Reviewing a minibinder against an SCP domain-containing protein

The site on this target, an SCP domain-containing protein from an Armatimonadota bacterium, is chemically mixed. Nonpolar side chains from a helix and several strands lie beside loops bearing charges and hydrogen-bonding groups. A binder has to cover the greasy surface while paying for any polar group it strips of water. All structures here are computed, and every effect on binding is a prediction drawn from them, with nothing measured.

Target sequence: MTGVSICLAALLLGSHVPGRSATSLAPPSAIVLRAQLSCDEQKMVDLVNAERLASGLSALRVNPVLVRVAREHSREMCEMGYFDHASPTPGRRTPMERYVRALGHIPTWACVSENLFYSSVVDPDLGHKSLMRSAPHRANILTSEFSEVGVGAYKSSDGRFWVTEMFLAQID

Starting design, a 73-residue helical minibinder: MTKEEAKKKSNELAKKFGYEELIRAMIKIGKEVKKNGISLEELLAKNKELKKAYEILEEIEEIYEEAYEEEKK

Modelled complex:
């Protein structure tokens, strides 16, 4: 799986969208924001951070809002039968739109990037290696300016596995 | 153009400039404009590398907007 299309779609929202009131659509509850990662999700985060530490970078912090958004996108891709950074659902087209919707307000500045992985079997190690062999996906993992990550996985009943990794730099 | 053509063309532009460098430039532009109060015009006038990155970012945005508008039809 190769492609970097959506990491670039987040470029301008953070630089010129000053404080607008968010329309609340069911913001994440405190329980949802503190939900623990699944074993596979935690392994993907650990692999990302091991790669960063081996490269001399700081580990990324897990952002619960990003986890929720990533899980929702992975689930949507499975249920609606697509594999793309762009969602066909109005208002959720880009990773930034999905993040801002879940956040419930427009941050002063943010940059969001996204990696996607699909497999017919659950194999986080293979997924991470595949992403690292791809220059655009590797750039998302190894960009020093990102400080937060969210990994969301969805496994269909027939054993297929979708993973969304979201990376964030934000100043409120 | 189609979504697939837009993705391919955008990836080629980003690869030509450098994926990490483009992401870094995007973040730096946002920080300078928001935190330091420098205008975008002033920033780009004094930093040629950021100006080049900004032009690539604008081109990529136009490619995607055009492709998604055609698919809505």
């Amino acid at each position: 799986m190769t492609g970097v299309s959506i990491c670039l779609a987040a470029l301008l929202l953070g630089s010129h969208v000053p404080g607008r009131s968010a329309t609340s659509l069911a913001p994440p509850s405190a329980i949802v924001l503190r939900a623990q990662l699944s074993c596979d999700e935690q392994k993907m985060v650990d692999l990302v951070n091991a790669e960063r530490l081996a490269s001399g970078l700081s580990a990324l912090r897990v952002n619960p809002v990003l986890v929720r958004v990533a899980r929702e996108h992975s689930r949507e891709m499975c249920e609606m039968g697509y594999f793309d950074h762009a969602s066909p659902t109005p208002g959720r087209r880009t990773p930034m739109e999905r993040y801002v919707r879940a956040l419930g307000h427009i941050p002063t500045w943010a940059c969001v990037s996204e990696n996607l992985f699909y497999s017919s079997v659950v194999d986080p190690d293979l997924g991470h290696k595949s992403l690292m062999r791809s220059a655009p996906h590797r750039a998302n993992i190894l960009t020093s300016e990102f400080s937060e990550v969210g990994v969301g996985a969805y496994k269909s009943s027939d054993g297929r596995f979708w993973v969304t990794e979201m990376f964030l730099a934000q100043i409120d | 153009m189609t979504k697939e053509e837009a993705k391919k063309k955008s990836n080629e532009l980003a690869k030509k400039f450098g994926y990490e460098e483009l992401i870094r430039a995007m973040i730096k532009i946002g920080k300078e404009v928001k935190k330091n109060g420098i205008s975008l015009e002033e920033l780009l006038a004094k930093n040629k590398e950021l100006k080049k990155a900004y032009e690539i970012l604008e081109e990529i945005e136009e490619i995607y907007e055009e492709a998604y508008e055609e698919e809505k039809k």

The binder's second helix supplies most of the starting interface, with further contacts from the first and fourth. Each variant is built on the current lead, the best design so far. Substitutions always refer to the binder.

The first variant combines Asn11→Glu, Glu20→Asp and Ile27→Lys. Its predicted binding trails that of the starting design. Binder Asn11 originally grazes the target's Gly3 and Val4, Glu20 rests on Ala139, and Ile27 sits among Trp109, Cys111, Glu145, Phe146 and Ala169. Putting a charge into that largely nonpolar pocket is a plausible cost, but the variant has no reliable modelled placement, and the substitutions cannot be separated.

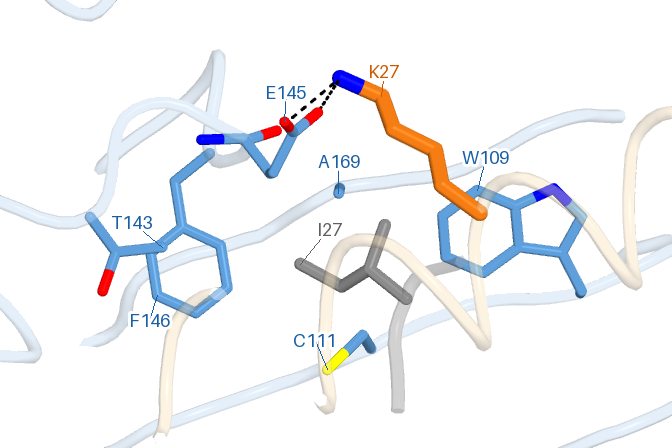
Ile27→Lys near target Trp109, Cys111 and Phe146, with the old side chain gray, the new one orange and target residues blue. Here and below, any dashes link polar atoms that lie close in one sampled model; the description keeps to bonds found in a majority of the models.

For Asn11→Gln, Tyr19→Trp and Lys34→Thr together, our calculations indicate a roughly neutral effect on complex formation. In the lead, Tyr19 on the second helix covers target Val4, Ala135 and Pro136, while Lys34 meets Thr108. Tryptophan could offer a similar aromatic face, although the model is too uncertain to show new contacts. The starting design stays.

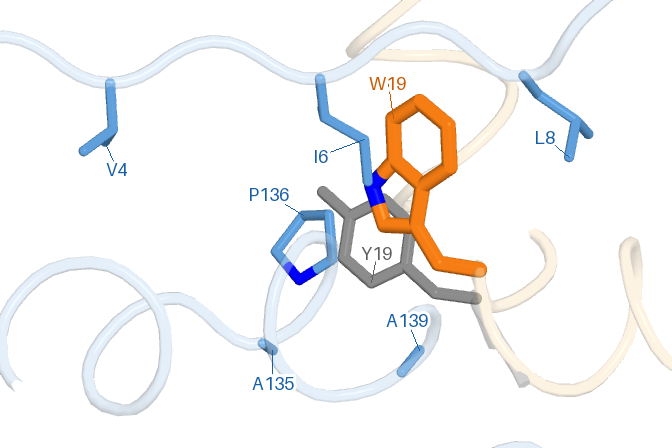
Tyr19→Trp beside target Val4, Ala135 and Pro136.

Judged against the current lead, Ile27→Arg alone confers diminished predicted binding. No dependable arrangement emerges, but this isolates position 27. Although target Glu145 is nearby, its partners in the pocket are mostly nonpolar and probably compensate poorly for dehydrating a positive charge.

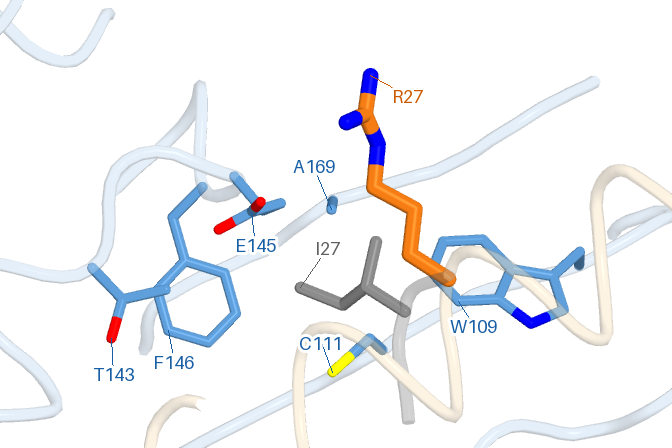
Ile27→Arg among target Trp109, Cys111, Glu145 and Phe146.

With Met26→Arg, modelled binding resembles that of the current lead. Methionine, on the second helix, lies against target Leu11 and Cys111. As the binder repositions, arginine keeps Cys111, leaves Leu11 and hydrogen bonds to Ser113. The polar gain may offset the lost nonpolar contact, and Met26 is kept.

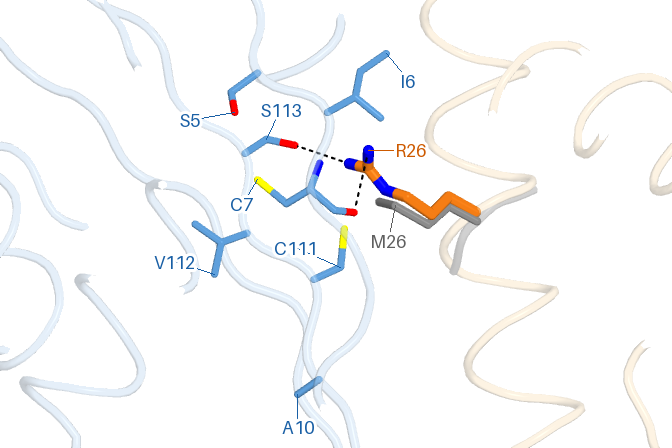
Met26→Arg near target Cys111 and Ser113.

Turning to Tyr19→Val, our calculations indicate that it disfavors complex formation. The binder cannot be placed with confidence, so the explanation is an inference: a short, branched side chain probably cannot cover target Ala135 and Pro136 as a ring does. That fits the tolerance of the earlier tryptophan-containing variant.

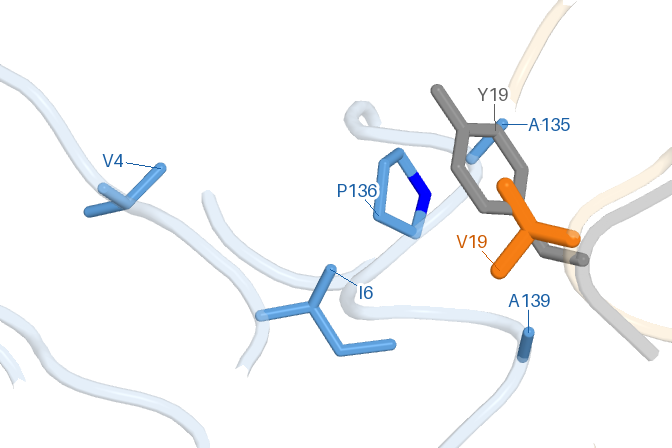
Tyr19→Val facing target Val4, Ala135 and Pro136.

Judged against the current lead, Leu57→Arg confers greatly improved predicted binding. This fourth-helix leucine has no persistent target partner, whereas arginine reaches target Leu13. The binder also resettles: its Met26 backbone hydrogen bonds to target Trp109, and its Ile29 meets the same residue. Contacts from Met26 to Cys111, Ile27 to Trp109 and Tyr68 to Ala86 disappear. Arginine's long stem can touch a nonpolar surface while its tip stays hydrated, though the gain may owe as much to the rearrangement. This becomes the lead.

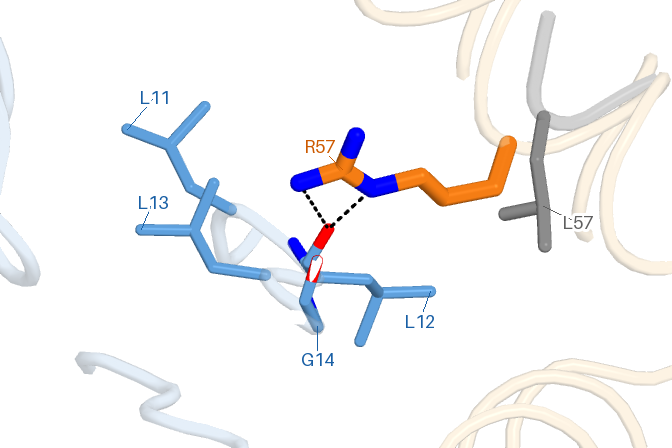
Leu57→Arg beside target Leu11, Leu12 and Leu13.

With Asn11→Met, predicted binding surpasses that of the current lead. The first-helix asparagine only brushes target Ala9 and Pro136. Methionine settles against Pro136, and binder Tyr68 regains target Ala86. A flexible nonpolar chain plausibly suits the proline ring better than an amide does. Met11 is carried forward alongside Arg57.

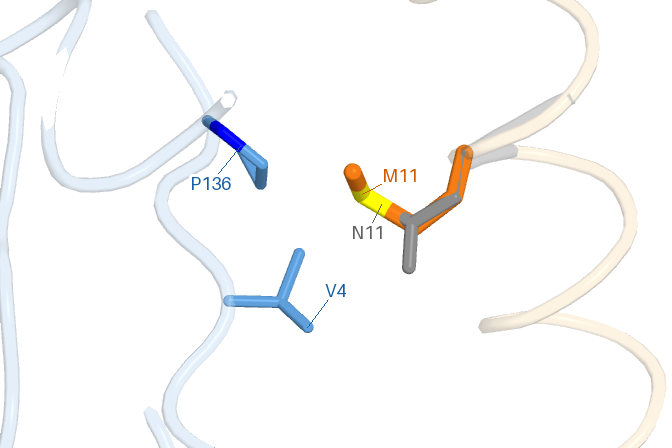
Asn11→Met near target Val4 and Pro136, with the old binder superimposed on the new pose.

For Lys7→His, Arg24→Phe and Lys34→Pro together, our calculations indicate that complex formation is strongly disfavored. In the lead, Lys7 and Arg24 form salt bridges with target Asp84 and Glu145, respectively, and Lys34 touches Ile171 and hydrogen bonds to the Asp172 backbone. The variant gives no trustworthy complex. It removes positive charges, and proline may distort the second helix, but no single cause is established.

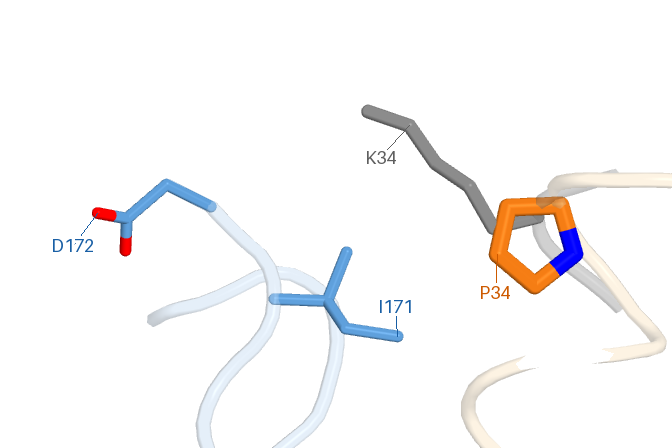
Lys34→Pro next to target Ile171 and Asp172.

Judged against the current lead, Tyr68→Val confers essentially no change in predicted binding. The fourth-helix tyrosine lies against target Ala86 and Arg93 and hydrogen bonds to the Ser87 backbone. Valine loses that bond and only skims the other partners as the binder moves. These contacts apparently contribute little or are compensated by the movement. Tyr68 stays.

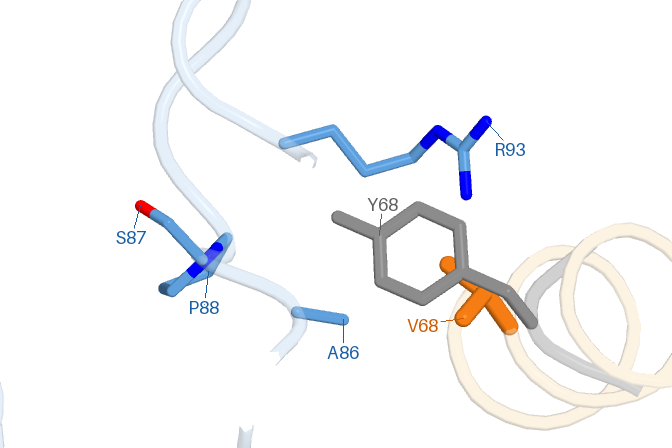
Tyr68→Val near target Ala86, Ser87 and Arg93.

With Ile23→Val, modelled binding falls far behind that of the current lead. Both side chains reach from the second helix to target Thr143 and Phe146, so the contacts alone do not explain the loss. Valine is one carbon shorter and the binder shifts, suggesting that this spot needs to be filled closely.

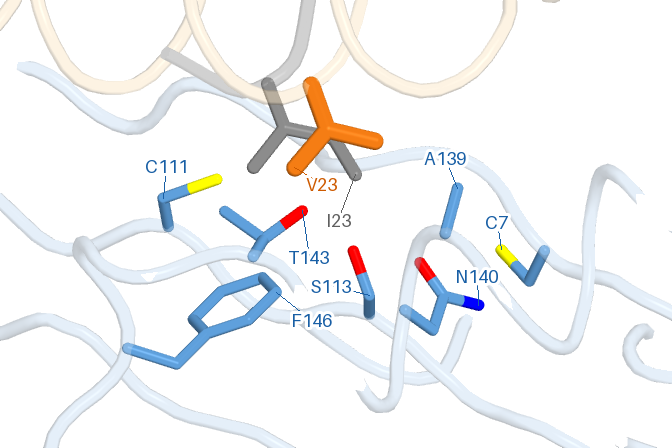
Ile23→Val against target Ala139, Thr143 and Phe146.

For Ile27→Leu, our calculations indicate a large penalty to complex formation. Leucine retains target Cys111, Glu145 and Ala169 but loses Phe146, and the binder moves, bringing its Met11 against target Ile6. These side chains are isomers, differing in where they branch. Taken with the charged replacements, this suggests that the pocket selects for shape as well as nonpolar character.

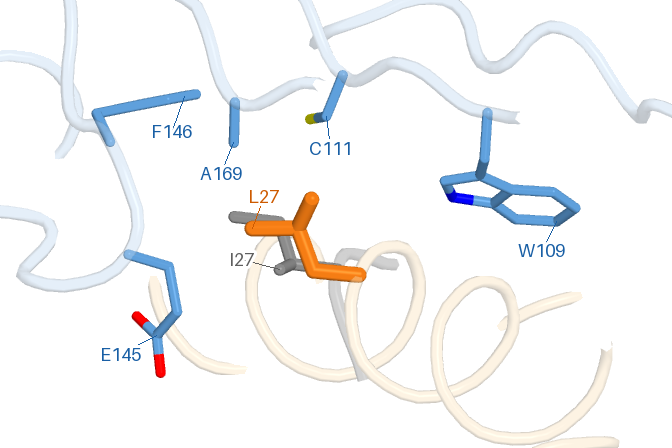
Ile27→Leu among target Cys111, Glu145, Phe146 and Ala169.

Judged against the current lead, the combination of Glu20→Phe, Lys34→Asn and Tyr64→Phe confers diminished predicted binding. Phe20 extends the contact with target Ala139 to Leu142 and Thr143. Asn34 trades Ile171 and the Asp172 backbone bond for Thr108 and Trp109, while position 64 has no lasting target contact either way. In the altered placement, target Trp109 gains binder Ile27 but loses Ile29 and the Met26 backbone bond. Broader coverage at position 20 is not enough here, though the source of the loss is unresolved.

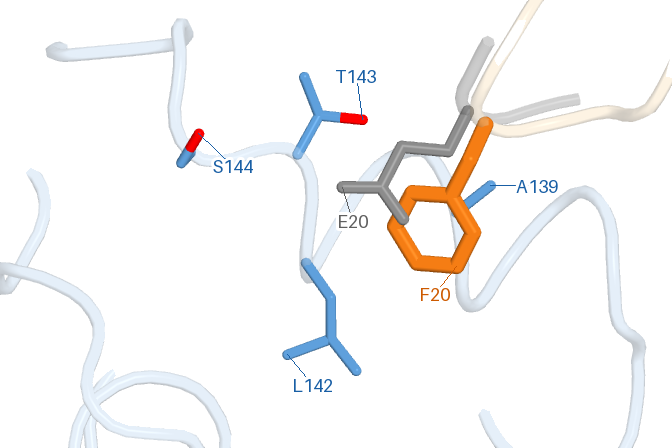
Glu20→Phe beside target Ala139, Leu142 and Thr143.

With Met11→Asn, Glu20→Gln and Arg24→Lys, predicted binding surpasses that of the current lead. The restored Asn11 only grazes target Pro136. Gln20 keeps Ala139 and adds a hydrogen bond to the Leu142 backbone, plausibly because its amide can donate one where a carboxylate cannot. Lys24 preserves the contact and salt bridge with Glu145 and adds a hydrogen bond to Ser144.

The binder also moves, bringing its Tyr19 onto target Leu8 and its Ile23 onto Leu8 and Ala9. Its Met26 and Ile29 release Trp109, and its Tyr68 leaves Ala86. The new polar bonds are an attractive explanation, but credit belongs to the set, which is carried forward whole.

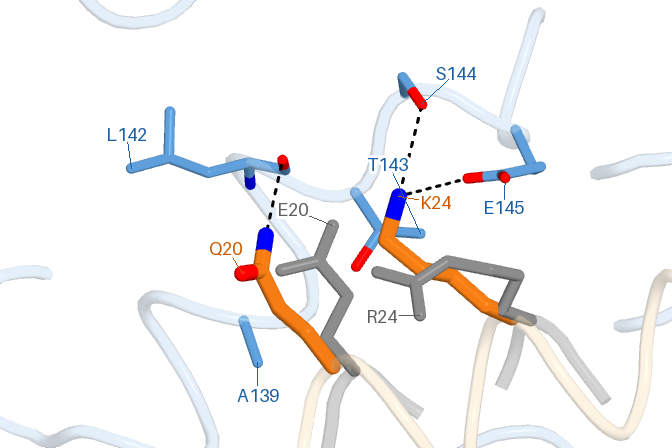
Glu20→Gln and Arg24→Lys along target Leu142, Ser144 and Glu145.

For Lys7→Arg, Gly30→Glu and Glu65→Gln together, our calculations indicate that complex formation is heavily disfavored. In the lead, Lys7 pairs with target Asp84, Glu65 pairs with Arg93, and Gly30 on the second helix lightly touches Leu11, Leu13 and Trp109. Glutamate may crowd that nonpolar space, and glutamine gives up a charge pair. Without a credible modelled complex, neither explanation can be singled out.

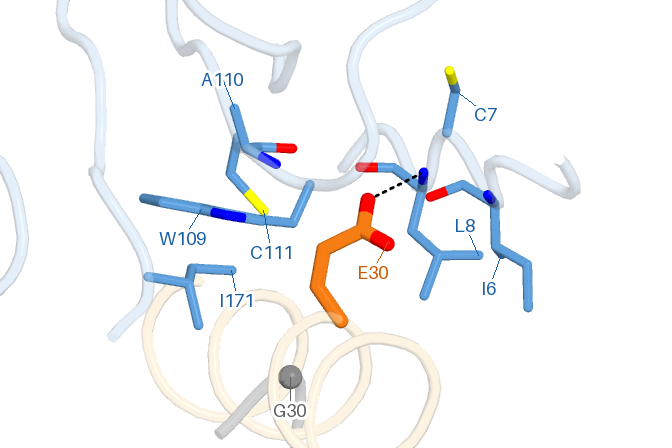
Gly30→Glu near target Leu8, Trp109 and Cys111.

Judged against the current lead, Tyr19→Glu, Ile23→Met and Tyr68→Leu jointly confer sharply diminished predicted binding. The lead's Tyr19 covers target Leu8, Ala135 and Pro136, its Ile23 nestles among Leu8, Ala9, Ala139, Asn140, Thr143 and Phe146, and its Tyr68 meets Arg93. The variant's placement is uncertain. The earlier valine substitutions make positions 19 and 23 likelier sources of the loss than position 68.

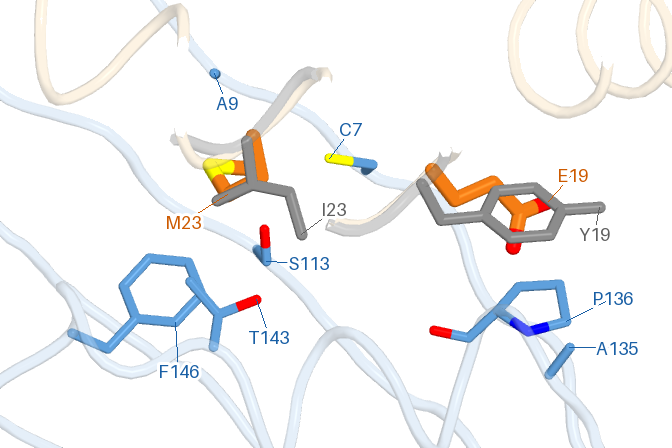
Ile23→Met and Tyr19→Glu facing target Ala135, Pro136, Thr143 and Phe146.

With Lys7→His alone, modelled binding is comparable to that of the current lead. The first-helix salt bridge to target Asp84 gives way to a glancing contact, so this charge pair seems dispensable. That points toward Arg24→Phe or Lys34→Pro in the earlier histidine-containing variant, although the lead has since changed. Lys7 stays.

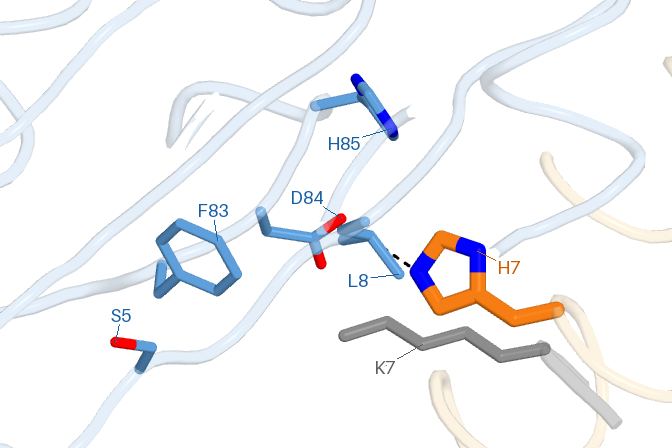
Lys7→His beside target Phe83, Asp84 and His85.

For Arg57→Met, our calculations indicate less favorable complex formation. In this lead, arginine lies against target Ala9 and Ala10 and hydrogen bonds to the backbone of Leu8 and Ala9. Methionine cannot donate those bonds and only brushes these residues. Binder Met26 and Ile29 regain target Trp109, and Tyr68 regains Ala86, but Tyr19 loses Leu8, and Ile23 loses Ala9 and Asn140. Since both leucine and methionine fare worse, arginine's reach and polar tip probably matter.

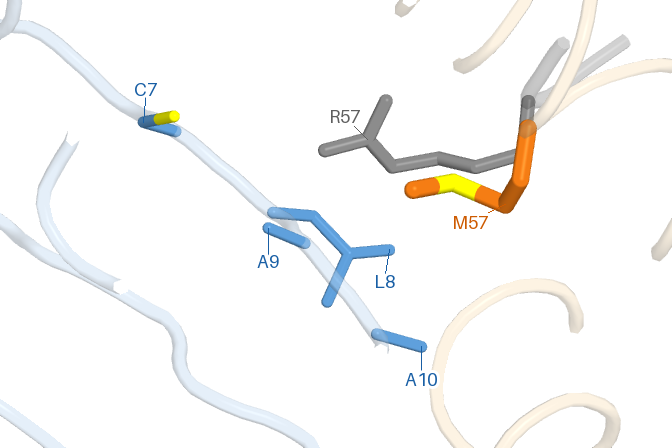
Arg57→Met near target Leu8, Ala9 and Ala10.

The best design overall carries Glu20→Gln, Arg24→Lys and Leu57→Arg, with position 11 back at its original asparagine. It is predicted to bind far better than the starting design, and its interface is modelled with confidence.

Final sequence: MTKEEAKKKSNELAKKFGYQELIKAMIKIGKEVKKNGISLEELLAKNKELKKAYEIREEIEEIYEEAYEEEKK

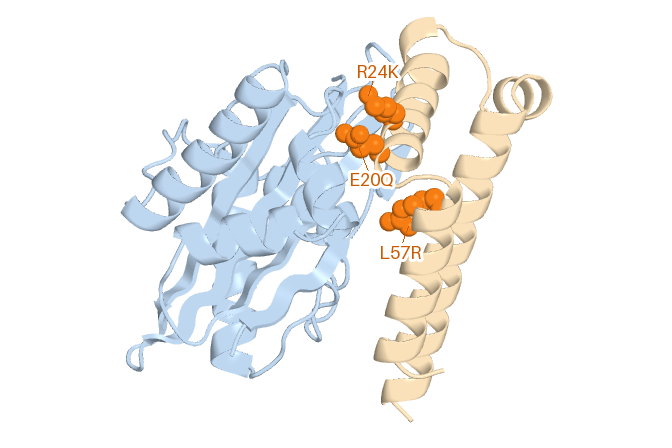
The final complex, with the target pale blue, the binder pale orange and side chains that differ from the start shown as orange spheres.

The predictions favor a closely fitted nonpolar core on the binder's second helix. They prefer isoleucine at position 23, against target Thr143 and Phe146, and at position 27, among Trp109, Cys111, Phe146 and Ala169. Position 19 appears to need a large aromatic side chain over Ala135 and Pro136. Around this core they favor hydrogen-bond donors: Arg57 toward the backbone of target Leu8 and Ala9, and Gln20 and Lys24, supported only as part of a set, toward Leu142, Ser144 and Glu145. Methionine at position 11 helps in an earlier lead but is absent from the best one, while positions 7, 26 and 68 each tolerate a substantial change.

The predictions argue against shortening position 19 or 23, charging or reshaping position 27, and replacing Arg57 with a nonpolar residue. Glutamate at position 30 and proline at position 34 also warrant caution, although each appears only alongside other substitutions.